Editing a minibinder against a DNA-binding protein from Gammaproteobacteria

The target is a gammaproteobacterial DNA-binding protein, or possibly one domain of it: MQQLAIKDADQVQKLLIAPPVMPWRDFAAWVQLSDDVVEHWVKRGYLPTVKIGRYRMVNIALLTHQLLNDEYEV

The starting minibinder is: SLSEEEKEIKEIIEKAEELLEIFSKIVKLVKASKMPKEKKEKLFKEYDEKKKGYDEAVKNGEKDELLDALKDVFLAGIKAALQLLKSQ

Predicted complex (target, then binder):
């Protein structure tokens, strides 16, 4: 019982304590959403991203900063 | 059998519901926390409004509407989680 609740908190904590950037497909796996969802968000500009070489990376550091400061920009 | 889009929508909802259950627990923890009352109420209201929008989008069955509503509730949930952790 307690171990299952701890697992849920761990998954959310991983979301909150993450590397500063992450390829968008890895981000989808990390938050446990389908690739199609995160791809849609990236294409619509709903998540801050940066392109490093050929990889489109979710800018987790910027997203975290915006959400902690009650401001959000894509 | 379900159409291709209906299958995609079902998969999106199935995965999203797991994450949204975690966010519901987090928002309850925010409400029970020692954050300033105004901040707790704002975070709860923001999440609740986006969750209602998500539930409505699920009912309507339109993929683009669902993905947009899911983005809103996702960001509200992450915001609540980040603010709770910052307050600890």
């Amino acid at each position: 019982m307690q171990q299952l609740a701890i697992k849920d908190a761990d998954q959310v904590q991983k979301l909150l304590i993450a590397p500063p950037v992450m390829p968008w497909r890895d981000f989808a796996a990390w938050v446990q959403l389908s690739d199609d969802v995160v791809e849609h968000w990236v294409k619509r500009g709903y998540l801050p991203t940066v392109k490093i070489g050929r990889y489109r990376m979710v800018n987790i550091a910027l997203l975290t900063h915006q959400l902690l400061n009650d401001e959000y920009e894509v | 059998s379900l159409s291709e889009e209906e299958k995609e929508i079902k998969e999106i909802i199935e995965k999203a519901e797991e994450l949204l259950e975690i966010f519901s627990k987090i928002v309850k923890l925010v409400k029970a926390s020692k954050m300033p009352k105004e901040k707790k109420e704002k975070l709860f209201k923001e999440y609740d409004e986006k969750k209602k929008g998500y539930d409505e989008a699920v009912k309507n069955g339109e993929k683009d509407e669902l993905l947009d509503a899911l983005k809103d509730v996702f960001l509200a949930g992450i915001k609540a989680a980040l603010q709770l952790l910052k307050s600890q």

All structures and binding effects here are computed by a model, not measured.

What happens with I26→G/L67→F/D68→F? In binder helix 1, I26 grazes the target's V12. In helix 3, L67 contacts the target's V37, H40 and W41, while D68 hydrogen-bonds to target H40 and Y46 and forms a salt bridge with R44. Predicted affinity decreases sharply, and the model cannot place the binder reliably. Losing the aspartate's polar bonds or putting a flexible glycine in a helix could be responsible, but this step cannot separate the edits.

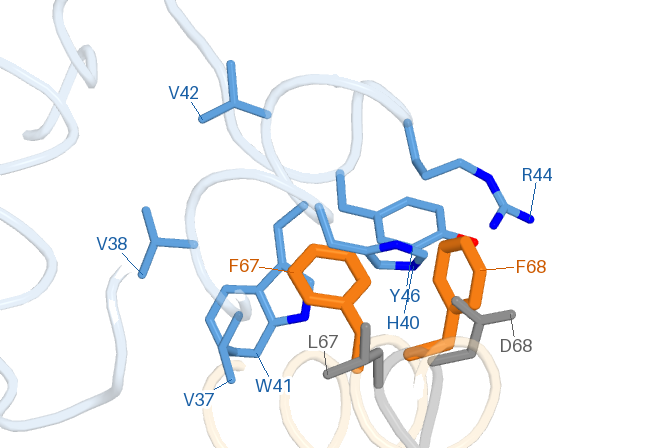
L67→F/D68→F laid onto the earlier pose near target V37, H40, W41, R44 and Y46, with old side chains gray, new ones orange and target residues blue. These views use one predicted model apiece and draw its polar contacts as dashes; the discussion ignores those that don't recur across predictions.

With the starting design still the baseline, what does K15→A do in helix 1, where the lysine rests on the target's S34? It is predicted to diminish binding. Alanine only brushes target Q32 and L33, and binder L70 loses target V37. Lysine's long side chain probably supplies useful packing.

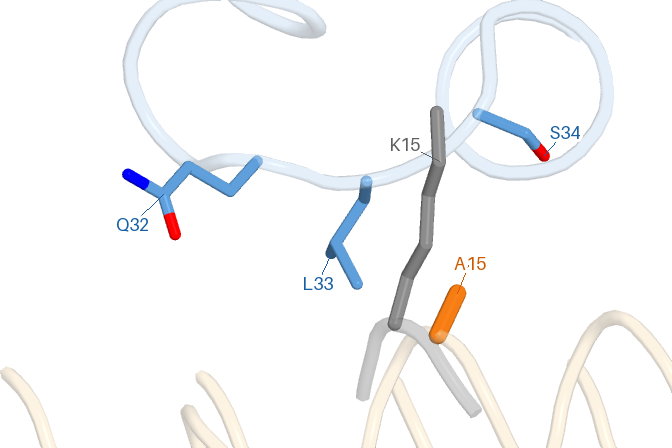
K15→A beside target Q32, L33 and S34.

How about L70→I in helix 3, where leucine lies against the target's V37 and W41? The modelled interaction gets weaker. Isoleucine touches the same residues, so the contacts offer no explanation. It branches closer to the backbone, which may suit the helix less well.

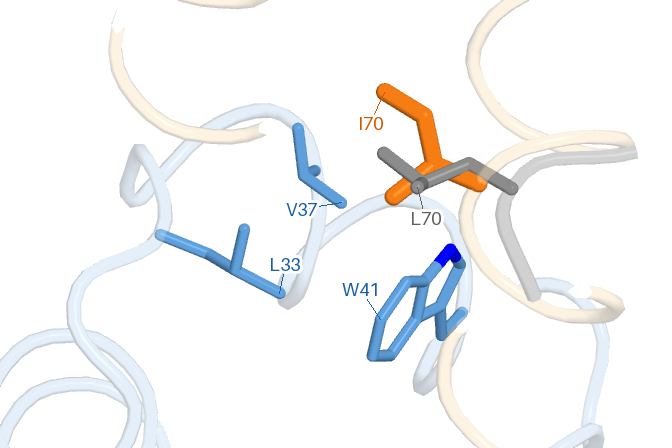
L70→I with target L33, V37 and W41.

F74, in binder helix 3, sits among the target's F27, V31, L33 and W41. What follows from F74→W? Predicted affinity hardly moves, and the baseline stays. Tryptophan keeps those partners and adds target L63, so this hydrophobic pocket seems to accept a larger ring without rewarding it.

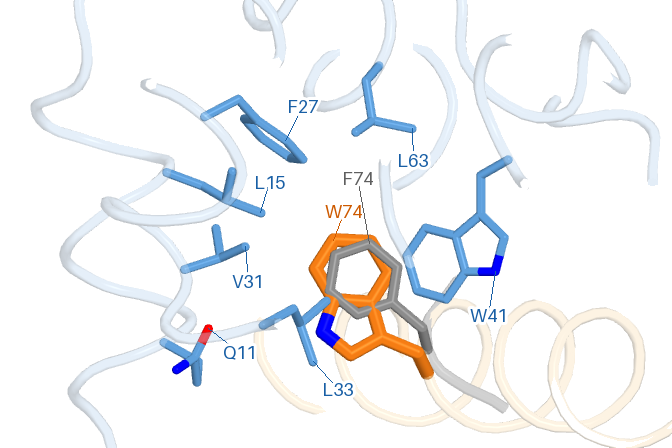
F74→W among target F27, V31, L33, W41 and L63.

What of A16→K in helix 1, where alanine just reaches the target's L33? Predicted affinity decreases steeply. Lysine packs against L33, but binder I12 and L70 lose target V37, and binder L19 loses L33. Despite new contacts elsewhere, a larger side chain here appears to displace its neighbors.

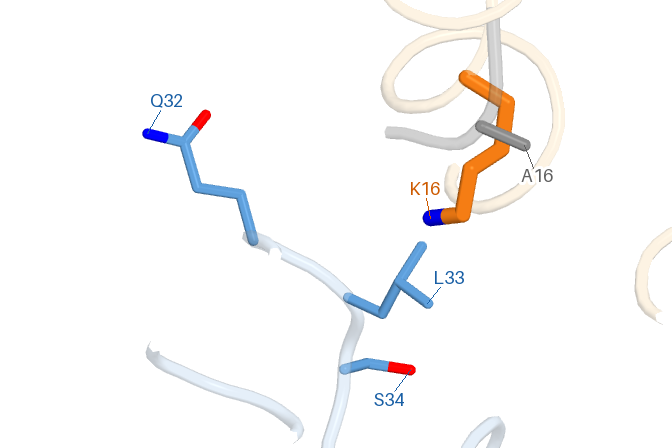
A16→K near target Q32, L33 and S34.

How does D64→E/L82→Q fare in helix 3? D64 skims the target's H40, and L82 nestles among target L16, T64, L67 and L68. The pair is predicted to diminish binding. E64 gains a salt bridge to target R44 while binder D68 loses its own, and Q82 keeps the same neighbors but brings a polar amide among leucines. Either could be costly.

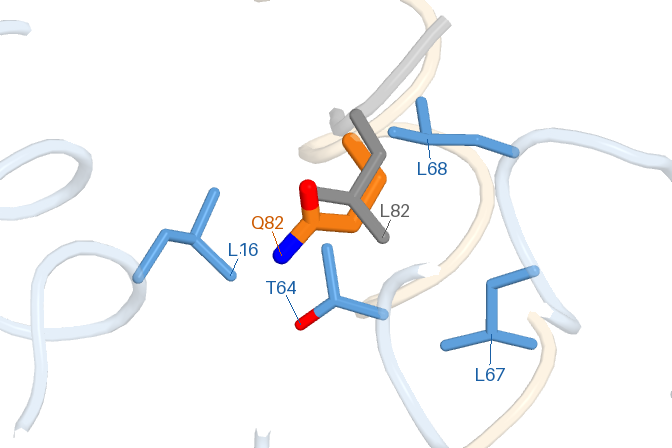
L82→Q among target L16, T64, L67 and L68.

Q83, in binder helix 3, hydrogen-bonds to the backbone of the target's L67 and L68. What does Q83→H change? Modelled binding stays about level, so glutamine remains. Histidine keeps the bond to L67 and packs on L68, apparently an even trade.

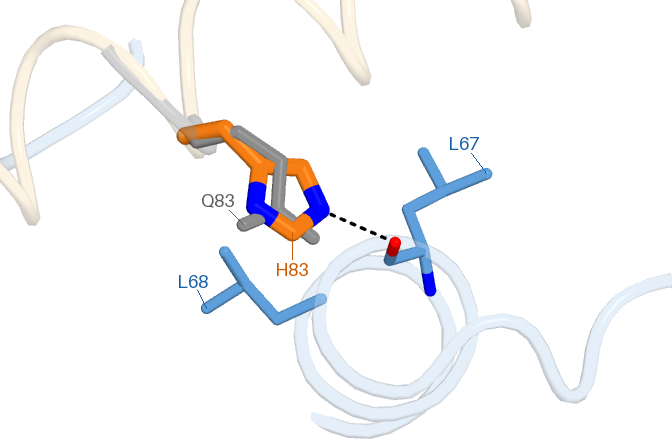
Q83→H beside target L67 and L68.

What about L67→F/F74→Y in helix 3? The leucine lies on the target's V37 and H40, with a backbone hydrogen bond to W41, and the phenylalanine occupies the pocket of target F27, V31, L33 and W41. Predicted affinity increases, and the pair enters the baseline. F67 keeps leucine's contacts and adds target D36, while Y74 holds all but L33. Broader coverage by F67 may help, though neither edit is tested alone.

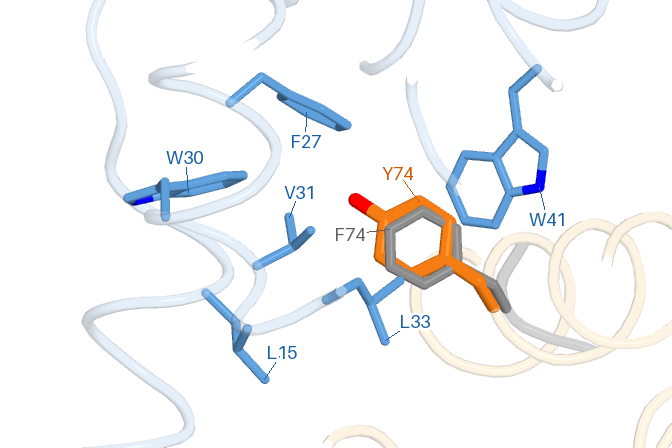
F74→Y with target F27, V31, L33 and W41.

What does E18→K do at a helix 1 position with no lasting target contact? Predicted affinity is essentially unchanged, and the edit is left behind. Lysine finds no partner either, which probably explains why reversing the charge matters so little.

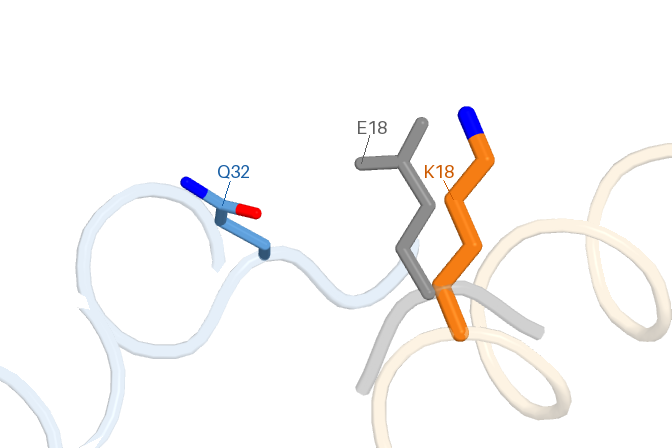
E18→K near target Q32.

And L70→M/L82→V in helix 3? In this baseline, L70 touches the target's V37, and L82 meets target L16, T64, L67 and L68. The modelled interaction gets much weaker. Methionine keeps V37, but valine misses T64, and binder Q83 loses its bond to target L68. Valine may be too short for the patch, although methionine could share the blame.

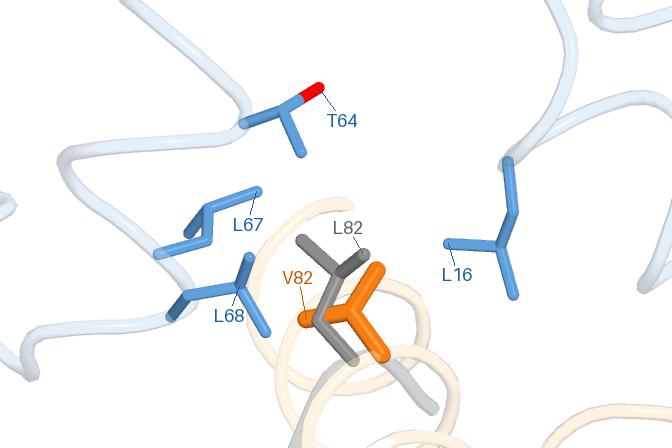
L82→V among target L16, T64, L67 and L68.

Where does L29→M/K79→A lead? L29 in helix 1 rests on the target's Q3 and L4, while K79 in helix 3 touches target L67 and forms a salt bridge with D70. Predicted binding holds steady, as does the baseline. Methionine retains L4, and alanine only grazes L67 and Y72. The salt bridge looks dispensable, unless methionine offsets its loss.

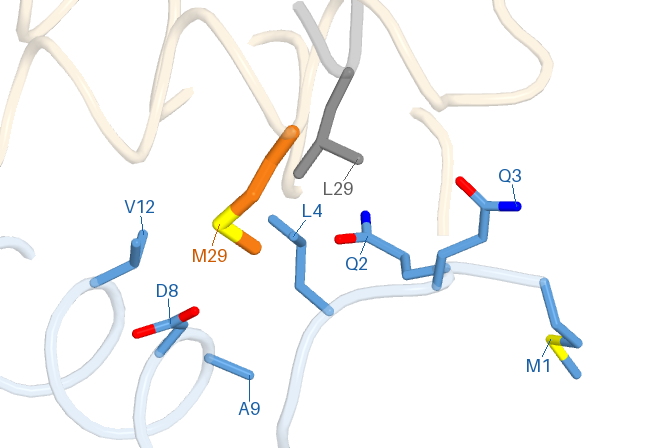
L29→M near target Q3 and L4.

What comes of K15→A/A16→I/L19→N in helix 1? K15 now lies on the target's Q32 and L33, A16 brushes L33, and L19 contacts target L15 and L33. Predicted affinity decreases. A15 loses contact, I16 packs on L33, and N19 trades hydrophobic packing for a hydrogen bond to the backbone of target V31. This echoes the earlier costs of shrinking position 15 and enlarging 16, without singling out either.

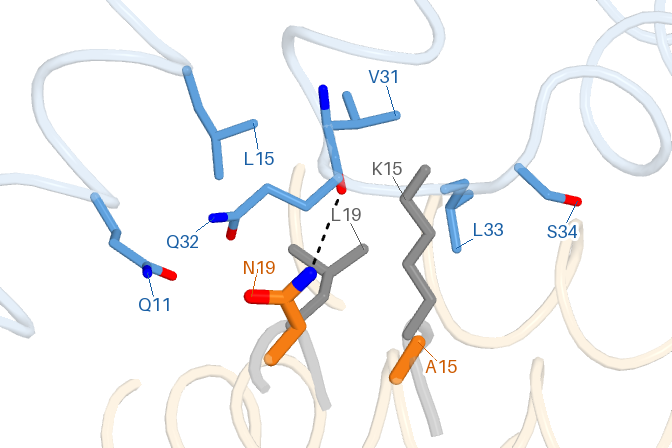
L19→N and K15→A near target L15, V31, Q32 and L33.

How does helix 3 take D64→E/L70→I/A81→V? D64 now touches the target's H40 and pairs with R44, L70 meets target V37, and A81 meets target L16. The modelled interaction gets weaker. All keep their partners and I70 adds W41, but binder D68 again loses its salt bridge to R44. The longer glutamate may compete for that arginine, and L70→I was already unfavorable alone.

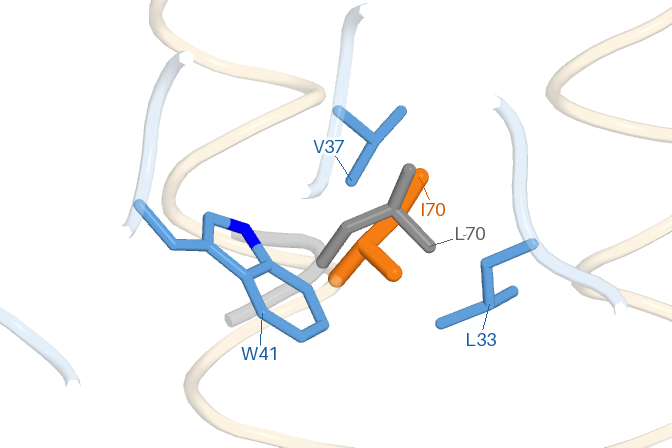
L70→I beside target L33, V37 and W41.

I22, in binder helix 1, leans on the target's Q11. What is the effect of I22→N? It is predicted to boost binding and joins the baseline. Asparagine hydrogen-bonds to the backbone of target D8 and Q11 and touches D10, while binder I78 gains target V12. An amide seems better matched to this polar stretch than a hydrocarbon.

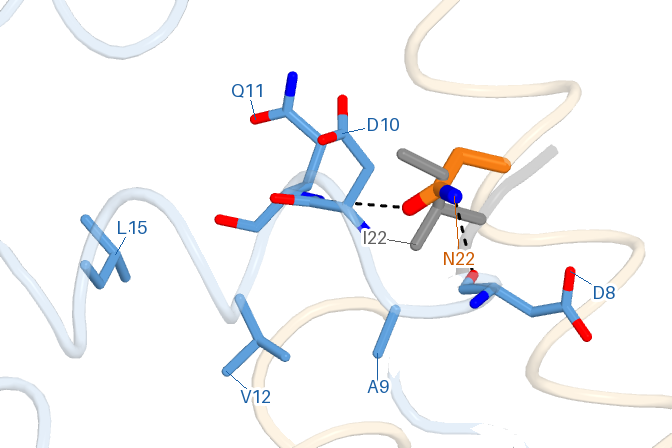
I22→N with target D8, D10, Q11 and V12.

What does L19→A/L75→F bring? L19 in helix 1 contacts the target's Q11 and L33, and L75 in helix 3 touches target Y72. Predicted affinity decreases greatly. F75 spreads across target W41, L47, L63, L67 and Y72, but A19 loses L33. Binder L70 also loses W41, and binder N22 and I78 give up their hydrogen bond and packing, respectively, with Q11. These losses may outweigh the ring's gains here.

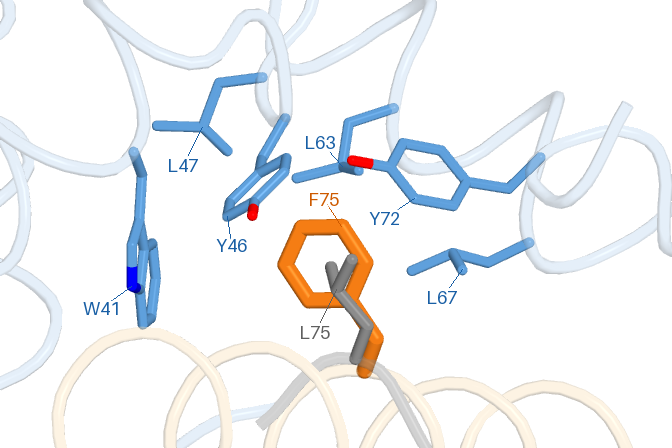
L75→F among target W41, L47, L63, L67 and Y72.

What about L2→I/L19→A in helix 1, where L2 makes no regular target contact and L19 rests on target Q11 and L33? The pair is predicted to diminish binding. I2 stays clear of the target, A19 keeps only Q11, and binder N22 loses both backbone bonds. The shared L19→A is the likelier cause in this setting, though it is not isolated.

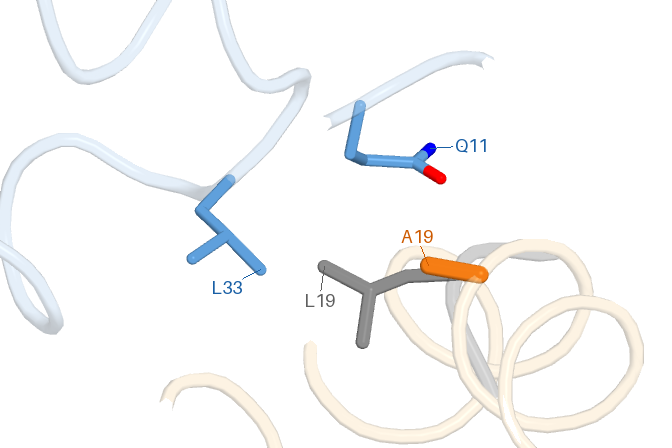
L19→A near target Q11 and L33.

How does L19→A/F44→Q/L75→F turn out? L19 and L75 start with the same contacts as before, and F44, in binder helix 2, has no stable target partner. The modelled interaction gets stronger, and all three edits join the baseline. F75 again fills the patch around target W41 and L63, and A19 only grazes Q11. Binder N22 swaps its backbone bonds for a hydrogen bond to Q11, and binder K15 bonds to the backbone of target Q32. Only F44→Q separates this step from L19→A/L75→F, so it makes the difference in this combination. Contacts cannot say why, since Q44 also stays off the target; perhaps it changes how the binder's helices settle together.

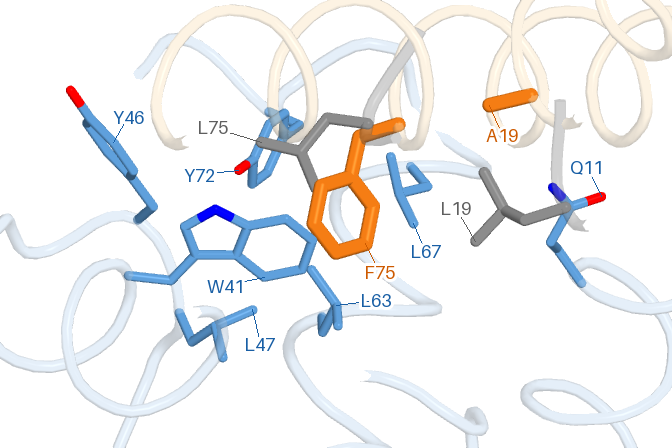
L75→F and L19→A with target Q11, W41, L47, L63, L67 and Y72.

What happens with Y74→R/Q88→H? Y74 in helix 3 now contacts the target's Q11, L33 and W41, while Q88 at the binder's tip brushes target Q3. Predicted affinity decreases drastically, with no dependable binding arrangement, and both edits are dropped. Placing a charge in a largely hydrophobic pocket is the probable cause, though histidine's part is unknown.

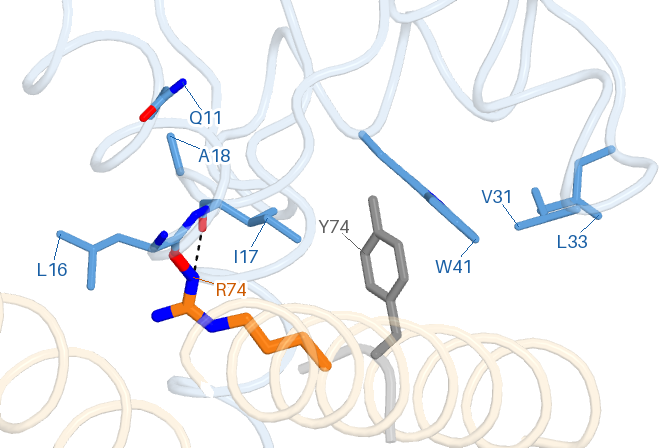
Y74→R near target Q11, V31, L33 and W41.

The best design carries L19→A/I22→N/F44→Q/L67→F/F74→Y/L75→F and, with a confidently modelled interface, is predicted to bind far more strongly than the start: SLSEEEKEIKEIIEKAEEALENFSKIVKLVKASKMPKEKKEKLQKEYDEKKKGYDEAVKNGEKDELFDALKDVYFAGIKAALQLLKSQ

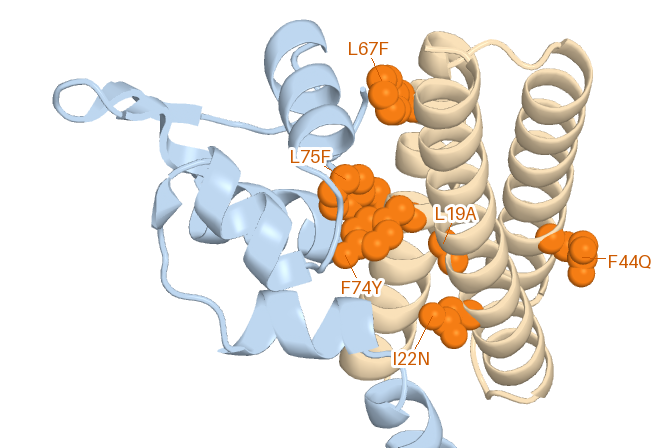
The final complex, with the target pale blue, the binder pale orange and side chains that differ from the start as orange spheres.

So what does this target want? The predictions favor a hydrophobic face on binder helix 3. That means an aromatic ring at 74 by target L33 and W41, leucine at 70 against V37 and W41, and leucine at 82 among the target's L16, L67 and L68, with binder I78 covering target V12 and L15. Phenylalanines at binder 67 and 75 extend this face, though each succeeds only alongside other edits.

Around it, the predictions favor polar partners: binder D68 for target H40, R44 and Y46, binder N22 for target Q11, and binder K15 by target Q32, with a small residue at binder 16. They disfavor isoleucine at binder 70 and combinations that put a charge at 74, a short or polar residue at 82, glutamate at 64 or phenylalanine at 68. Alanine at 19 is favored only together with Q44 and F75, a reminder that residues away from the interface can matter and that added contacts alone do not ensure stronger predicted binding.